The surface this nanobody covers is a mostly helical patch, edged by loops, on a bacterial YlxR domain-containing protein. No binder here has been made or tested, and all structures and binding outcomes are computed.

Target sequence: MSKGKKTPLRKCVVTQEMVPKQQLIRIVRNKEGEIFVDETGKKNGRGAYVKSDASVIETARQKNSLAQQLKANVTDDIYEQLLQIVQGKQNG

Starting nanobody: QLQLVESGGGLVQAGGSLRLSCTASGSTVRMGWFRQGPGKEREFVAVILVRSGPQYYVDSVKGRFTISRDNAKNTLYLQMNSLKSEDTAVYYCAAVSARDTTYYYWGKGTRVTVSS

Predicted starting complex, target first:
Amino acid sequence: MSKGKKTPLRKCVVTQEMVPKQQLIRIVRNKEGEIFVDETGKKNGRGAYVKSDASVIETARQKNSLAQQLKANVTDDIYEQLLQIVQGKQNG
Amino acid sequence: QLQLVESGGGLVQAGGSLRLSCTASGSTVRMGWFRQGPGKEREFVAVILVRSGPQYYVDSVKGRFTISRDNAKNTLYLQMNSLKSEDTAVYYCAAVSARDTTYYYWGKGTRVTVSS
């Protein structure tokens, strides 16, 4: 649970739950159609949020939830980046 | 087309151990295990990123299950220790092919039953 300030909530594309933004990772499709992970929250484009949790990320892969939300194919390297972010947060 | 063949399932008493195996017919960039318990949706268990090597687990199996891979045999393993009745499920091998990373391929599954 977040401490201190009011925290913006966003919907996780997998669980459909409104979750504090700090617990989510944003994936964006830009106007050129490129898909990338947006760790800053400042990248322009159509966004989707997934909870920063390995089980949720693998469920997104299984159900193709990101591709459905972003209306584009999502290659495996995006999911690898998401898992690495989760691992880095657990180590940090 | 990538083919996956699982083995190693069976009946085991609670507290016991099993080792599942999955052999892939071609190159993969990701391999993992999912399971489907009675009346439940398929859920993630563990994954290994083949090129970089990191392993990830669902929280409920951490410390009890170990995923590993033998590159020479193109074989994925899941060592399951301290088994509980809630681990009862059909376990599916899953992989992403190196030739086209937009598809998940699935095995037929291997049944694990944990009795009290």

Numbering runs sequentially along each chain, not by an antibody scheme, and residues are the binder's unless marked as the target's. The starting design, our first running best, has no reliably modelled position on the target.

## Variant 1

Against the running best, Y56E/T101N likely loses on binding. It puts an acid just past the CDR2 loop and an amide in CDR3. Neither design docks convincingly, so contacts cannot explain the loss.

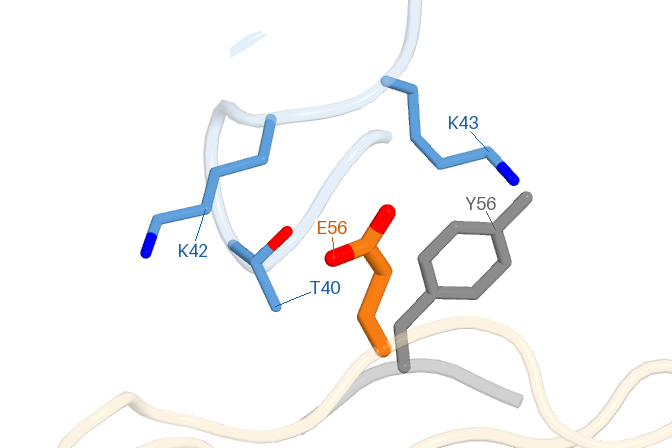
Y56E near target T40, K42 and K43, with the old binder laid onto the new pose (old side chain gray, new orange, target blue). Only one of the repeated predictions is pictured each time, with dashes for its possible hydrogen bonds; the discussion ignores those that don't recur across predictions.

## Variant 2

Swapping in R30Y/Y56R is expected to give a weaker binder. Arginine and tyrosine trade places between CDR1 and the edge of CDR2, and again there is no dependable interface to interpret.

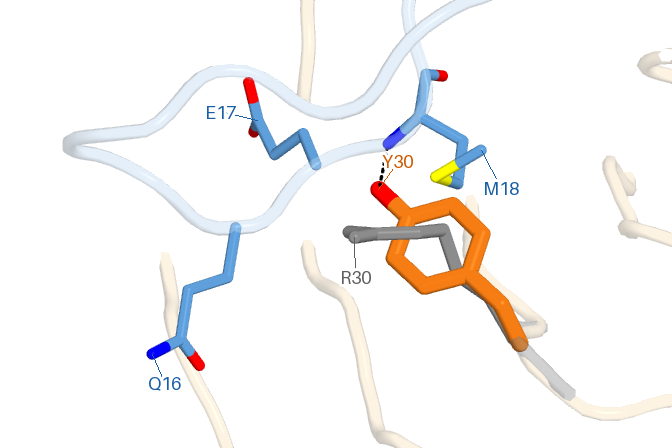
R30Y near target Q16, E17 and M18, with the old binder laid onto the new pose.

## Variant 3

With P54N, predicted engagement of the target intensifies greatly, making this the running best. The binder now adopts a definite pose, although N54 in CDR2 only grazes target Q87. Removing proline's backbone constraint may therefore matter more than the new contact.

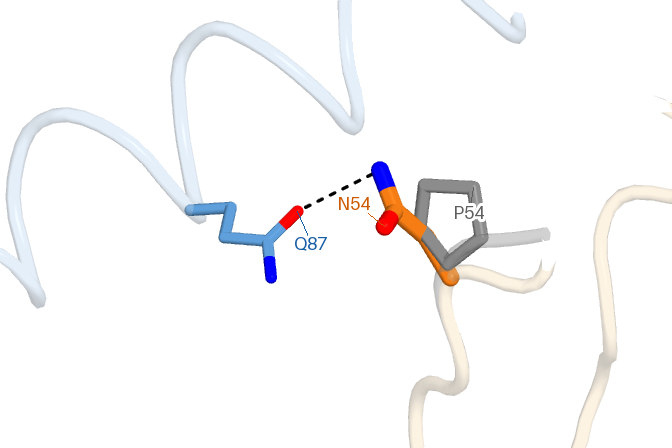
P54N beside target Q87.

## Variant 4

Benchmarked against the running best, Q55S/Y56H ranks lower for predicted binding. H56 keeps tyrosine's packing against target A54, L83 and Q87 but loses its hydrogen bond to that glutamine, which S55 now brushes. Elsewhere, F44 gains contact with target A54, while the T102 backbone loses a hydrogen bond to target R61. The missing bonds may contribute to the loss.

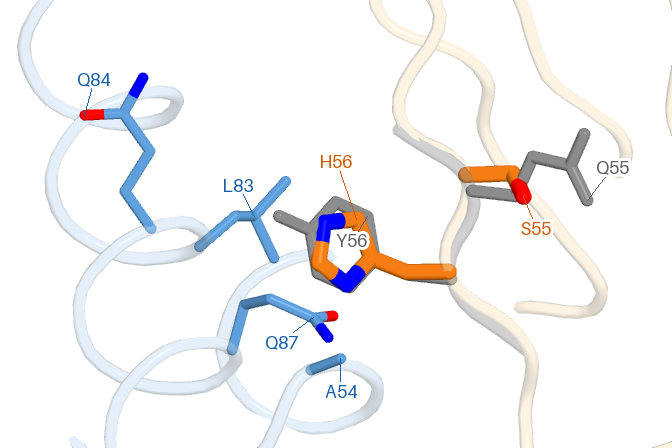
Q55S/Y56H with target A54, L83, Q84 and Q87.

## Variant 5

L49P/Y56H leaves the modelled hold on the target tighter, and both mutations join the running best. In CDR2, P49 largely gives up leucine's contact with target E80, and the same two hydrogen bonds vanish as in variant 4. However, R30 trades a salt bridge with target E58 for one with target E80, and N54 settles against target Q87. A reshaped loop may favor this arrangement, but neither mutation is tested alone.

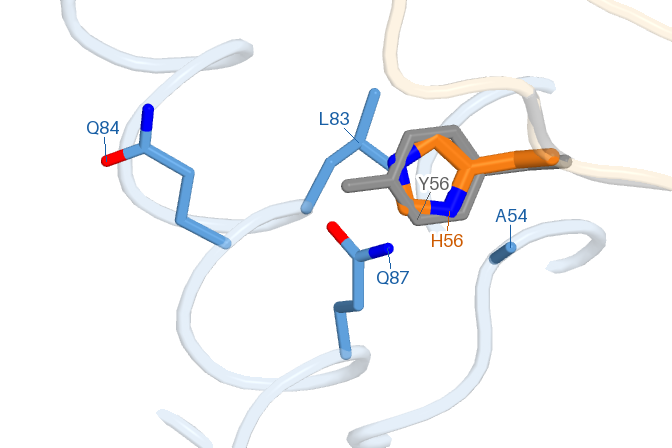
Y56H with target A54, L83, Q84 and Q87.

## Variant 6

Against the running best, V47R/Y104D likely loses heavily on binding, and the pose becomes uncertain. V47, just before CDR2, normally rests against target E58, while Y104 in CDR3 hydrogen-bonds to that glutamate and leans on target R61. Arginine may be too bulky for the first role and aspartate too short for the second.

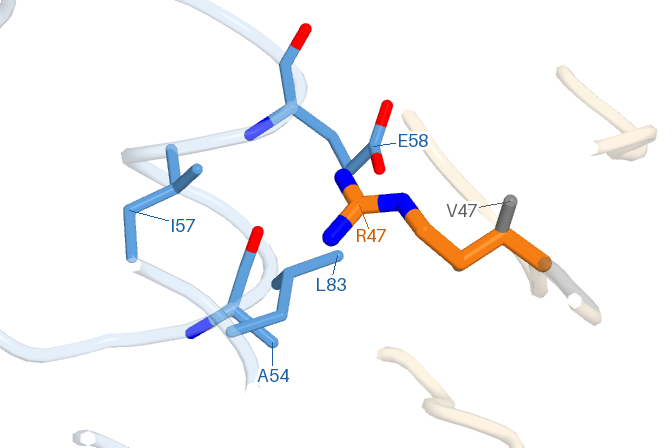
V47R laid onto the earlier pose, with target A54, I57, E58 and L83.

## Variant 7

Swapping in V29R/V96Y is predicted to give a much weaker binder, with no clear placement. The two valines, in CDR1 and CDR3, lie against target D76. Arginine could complement that acid, so the loss suggests too little room for one or both larger side chains.

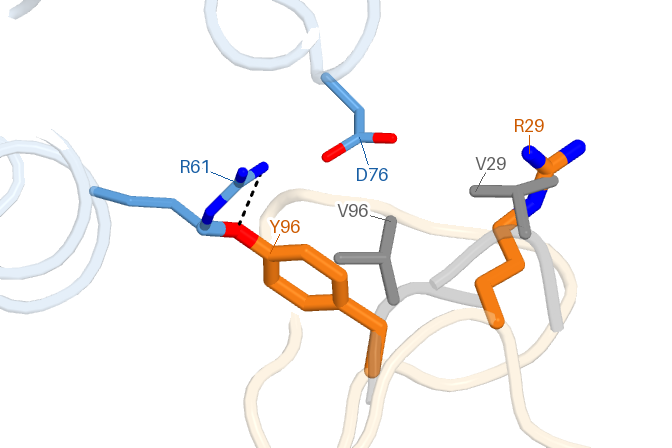
V29R/V96Y with target R61 and D76.

## Variant 8

With V29K/T101Y, computed engagement wanes sharply, and the docking is unresolved. Both original residues touch target D76. T101 also hydrogen-bonds to that residue's backbone through both its hydroxyl and its own backbone, and its backbone bonds to target R61. Tyrosine probably cannot reproduce this compact geometry, though the lysine may share the blame.

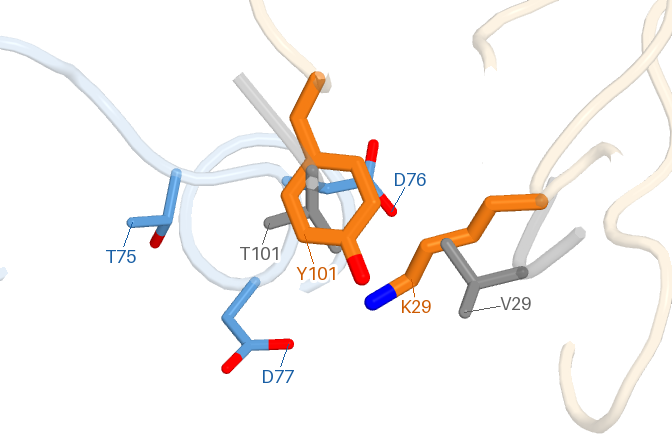
V29K/T101Y with target T75, D76 and D77.

## Variant 9

Benchmarked against the running best, R30Q/H56Y ranks far lower for predicted binding and lacks a trustworthy pose. Neutral glutamine cannot replace the R30 salt bridges to target D76 and E80. Since Y56 is accommodated in variant 3, the lost charge is the likelier cause.

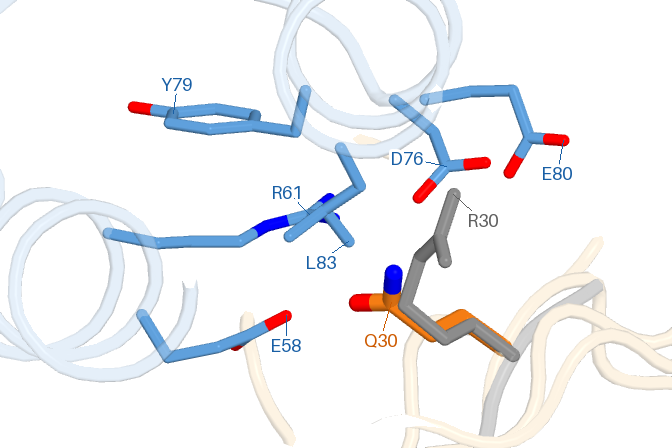
R30Q laid onto the earlier pose, with target E58, R61, D76 and E80.

## Variant 10

R30Y/Y104W leaves the predicted hold far looser, with no settled pose. Removing R30 relieves a like-charge approach to target R61 but sacrifices the salt bridges, apparently a poor trade. Tryptophan also lacks the hydroxyl that Y104 offers target E58.

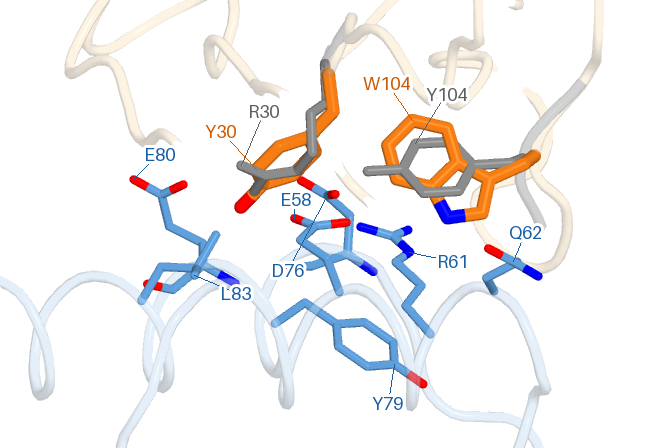
R30Y/Y104W laid onto the earlier pose, with target E58, R61, D76 and E80.

## Variant 11

Against the running best, T101P/T102V likely loses by a wide margin on binding, and no reliable complex emerges. Proline has neither a backbone NH nor a hydroxyl, so it probably disrupts the bonding to target D76. The effect of replacing T102, which contacts target N73, cannot be separated.

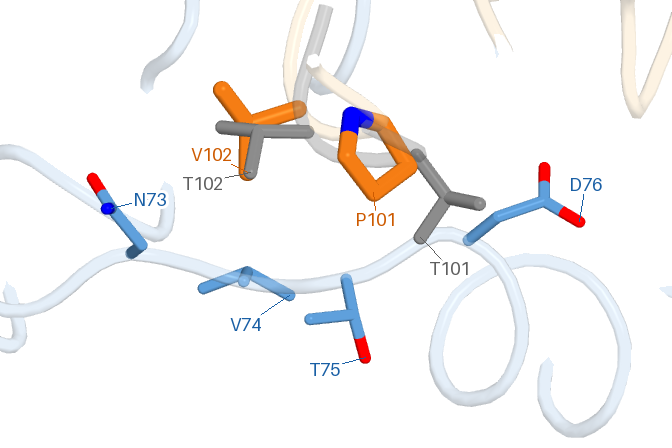
T101P/T102V with target N73, V74, T75 and D76.

## Variant 12

Swapping in Q55S alone is expected to weaken binding. Q55 has no steady target contact, and serine only skims target Q87. The T101 backbone loses its hydrogen bond to target R61, while R30 and T102 gain packing against target E80 and T75, respectively. These mixed changes do not clearly explain the result.

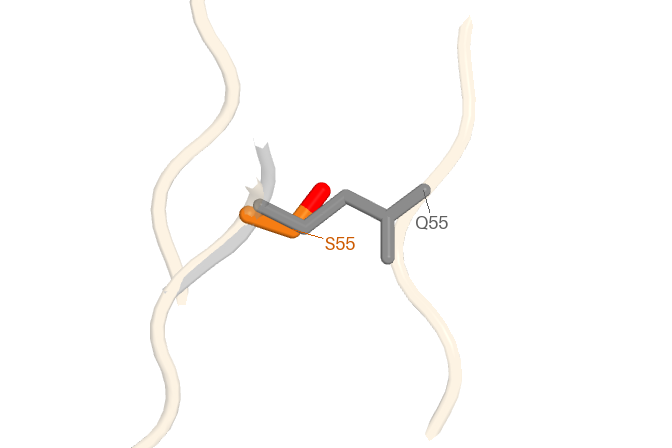
Q55S, with no target residue close enough to draw.

## Variant 13

With R30N/Y104K, predicted engagement falls steeply. Here a pose survives: N30 makes only glancing contacts in place of salt bridges, and K104 loses tyrosine's contacts with target E58 and R61. V96 packing and T101 backbone pairing with target D76 also disappear. New contacts, including a Y103 hydrogen bond to target E58, apparently fail to compensate.

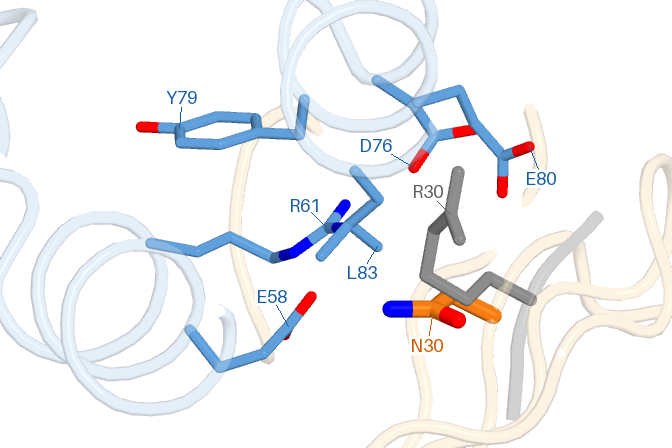
R30N with target E58, R61, D76 and E80.

## Variant 14

Compared with the running best, V47Y/S52Y ranks far lower for computed binding, and its placement is uncertain. S52 in CDR2 scarcely reaches target E80, whereas V47 sits against target E58. As in variant 6, crowding at position 47 is plausible but unproven.

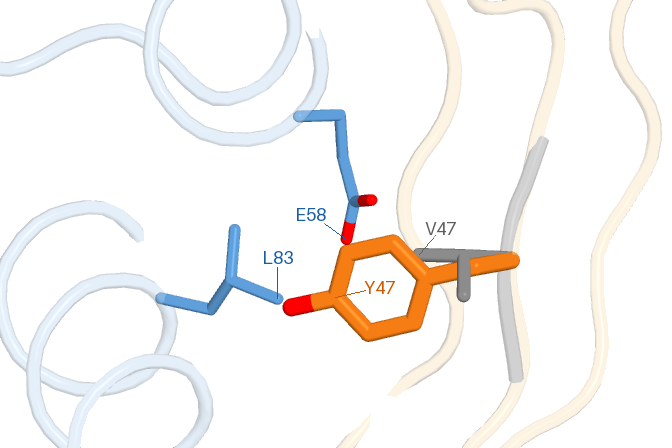
V47Y laid onto the earlier pose, with target E58 and L83.

## Variant 15

T101P/T102S leaves the modelled hold much looser and the pose undefined. Keeping a hydroxyl at position 102 does not avert the loss seen in variant 11, which points toward the shared proline disrupting the pairing with target D76.

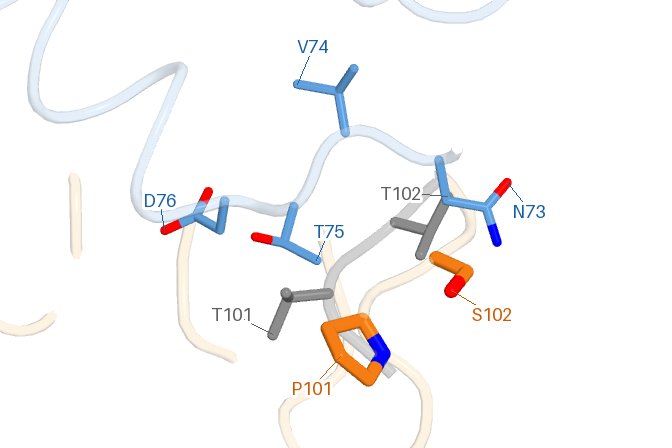
T101P/T102S laid onto the earlier pose, with target N73, V74, T75 and D76.

## Variant 16

Against the running best, Q55S/Y103R likely wins on binding, and both mutations are carried forward. Since Q55S alone loses on the same background, the gain appears to come from Y103R in CDR3. Contacts do not explain it: Y103 grazes target N64 and N73, and R103 has no steady partner. As in variant 12, T102 gains contact with target T75 and T101 loses its bond to target R61.

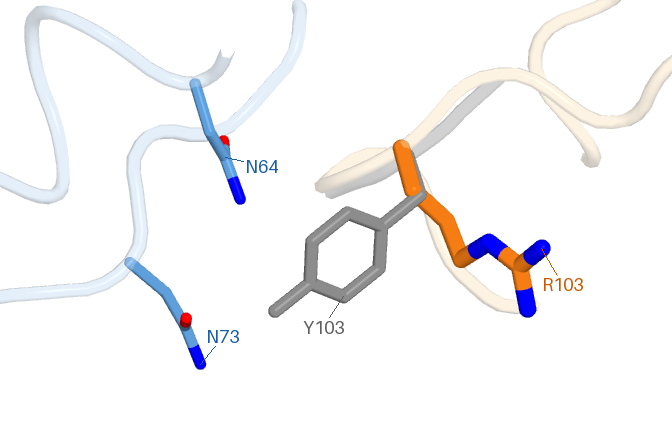
Y103R with target N64 and N73.

## Variant 17

Swapping in R30W/N54T is predicted to give a far weaker binder that no longer docks clearly. Threonine replaces the asparagine lying against target Q87, and tryptophan removes the charge paired with target D76 and E80. Every variant replacing R30 loses, suggesting that this charge matters, although each carries another mutation.

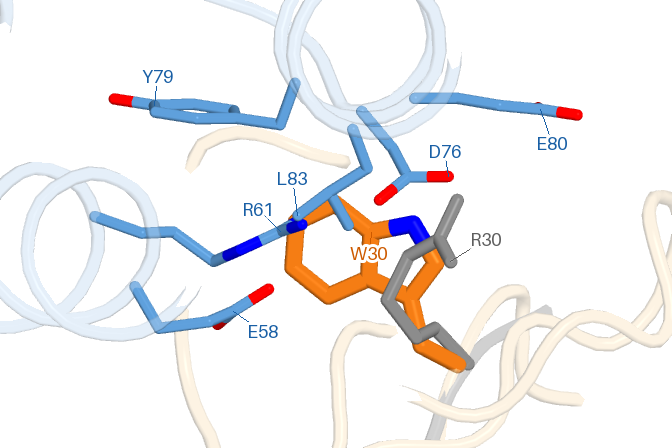
R30W laid onto the earlier pose, with target E58, R61, D76 and E80.

## What this target wants

The overall best is variant 16, which carries L49P/P54N/Q55S/Y56H/Y103R and ranks far above the start for predicted binding, with a confidently modelled interface.

Final sequence: QLQLVESGGGLVQAGGSLRLSCTASGSTVRMGWFRQGPGKEREFVAVIPVRSGNSHYVDSVKGRFTISRDNAKNTLYLQMNSLKSEDTAVYYCAAVSARDTTRYYWGKGTRVTVSS

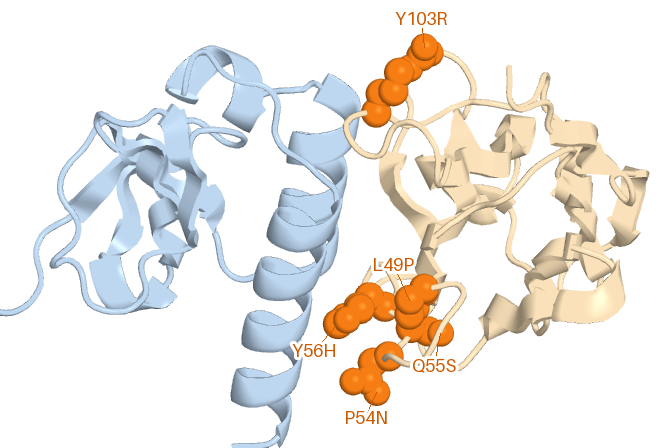
The final complex, with the target pale blue, the binder pale orange and side chains that differ from the start as orange spheres.

The predictions favor arginine at position 30 to bridge target D76 and E80, compact valines at 29 and 96, and threonine at 101 to bond with the target D76 backbone. Beside target E58, they favor a small hydrophobic residue at 47 and a hydrogen-bonding tyrosine at 104. Around CDR2, the preferred combination has P49, N54 against target Q87, and the H56 ring against target A54 and L83.

Framework residues, never varied here, complete the modelled interface. F44 covers target A54, S55 and E58, while F34, R42 and W106 meet target Q62, and E41 forms a salt bridge with target K63.

The predictions argue against proline at 54 or 101, replacing R30 or Y104, and bulky side chains at 29, 47 or 96. Apart from position 54, these cautions rest on paired mutations, so each residue's share remains an inference.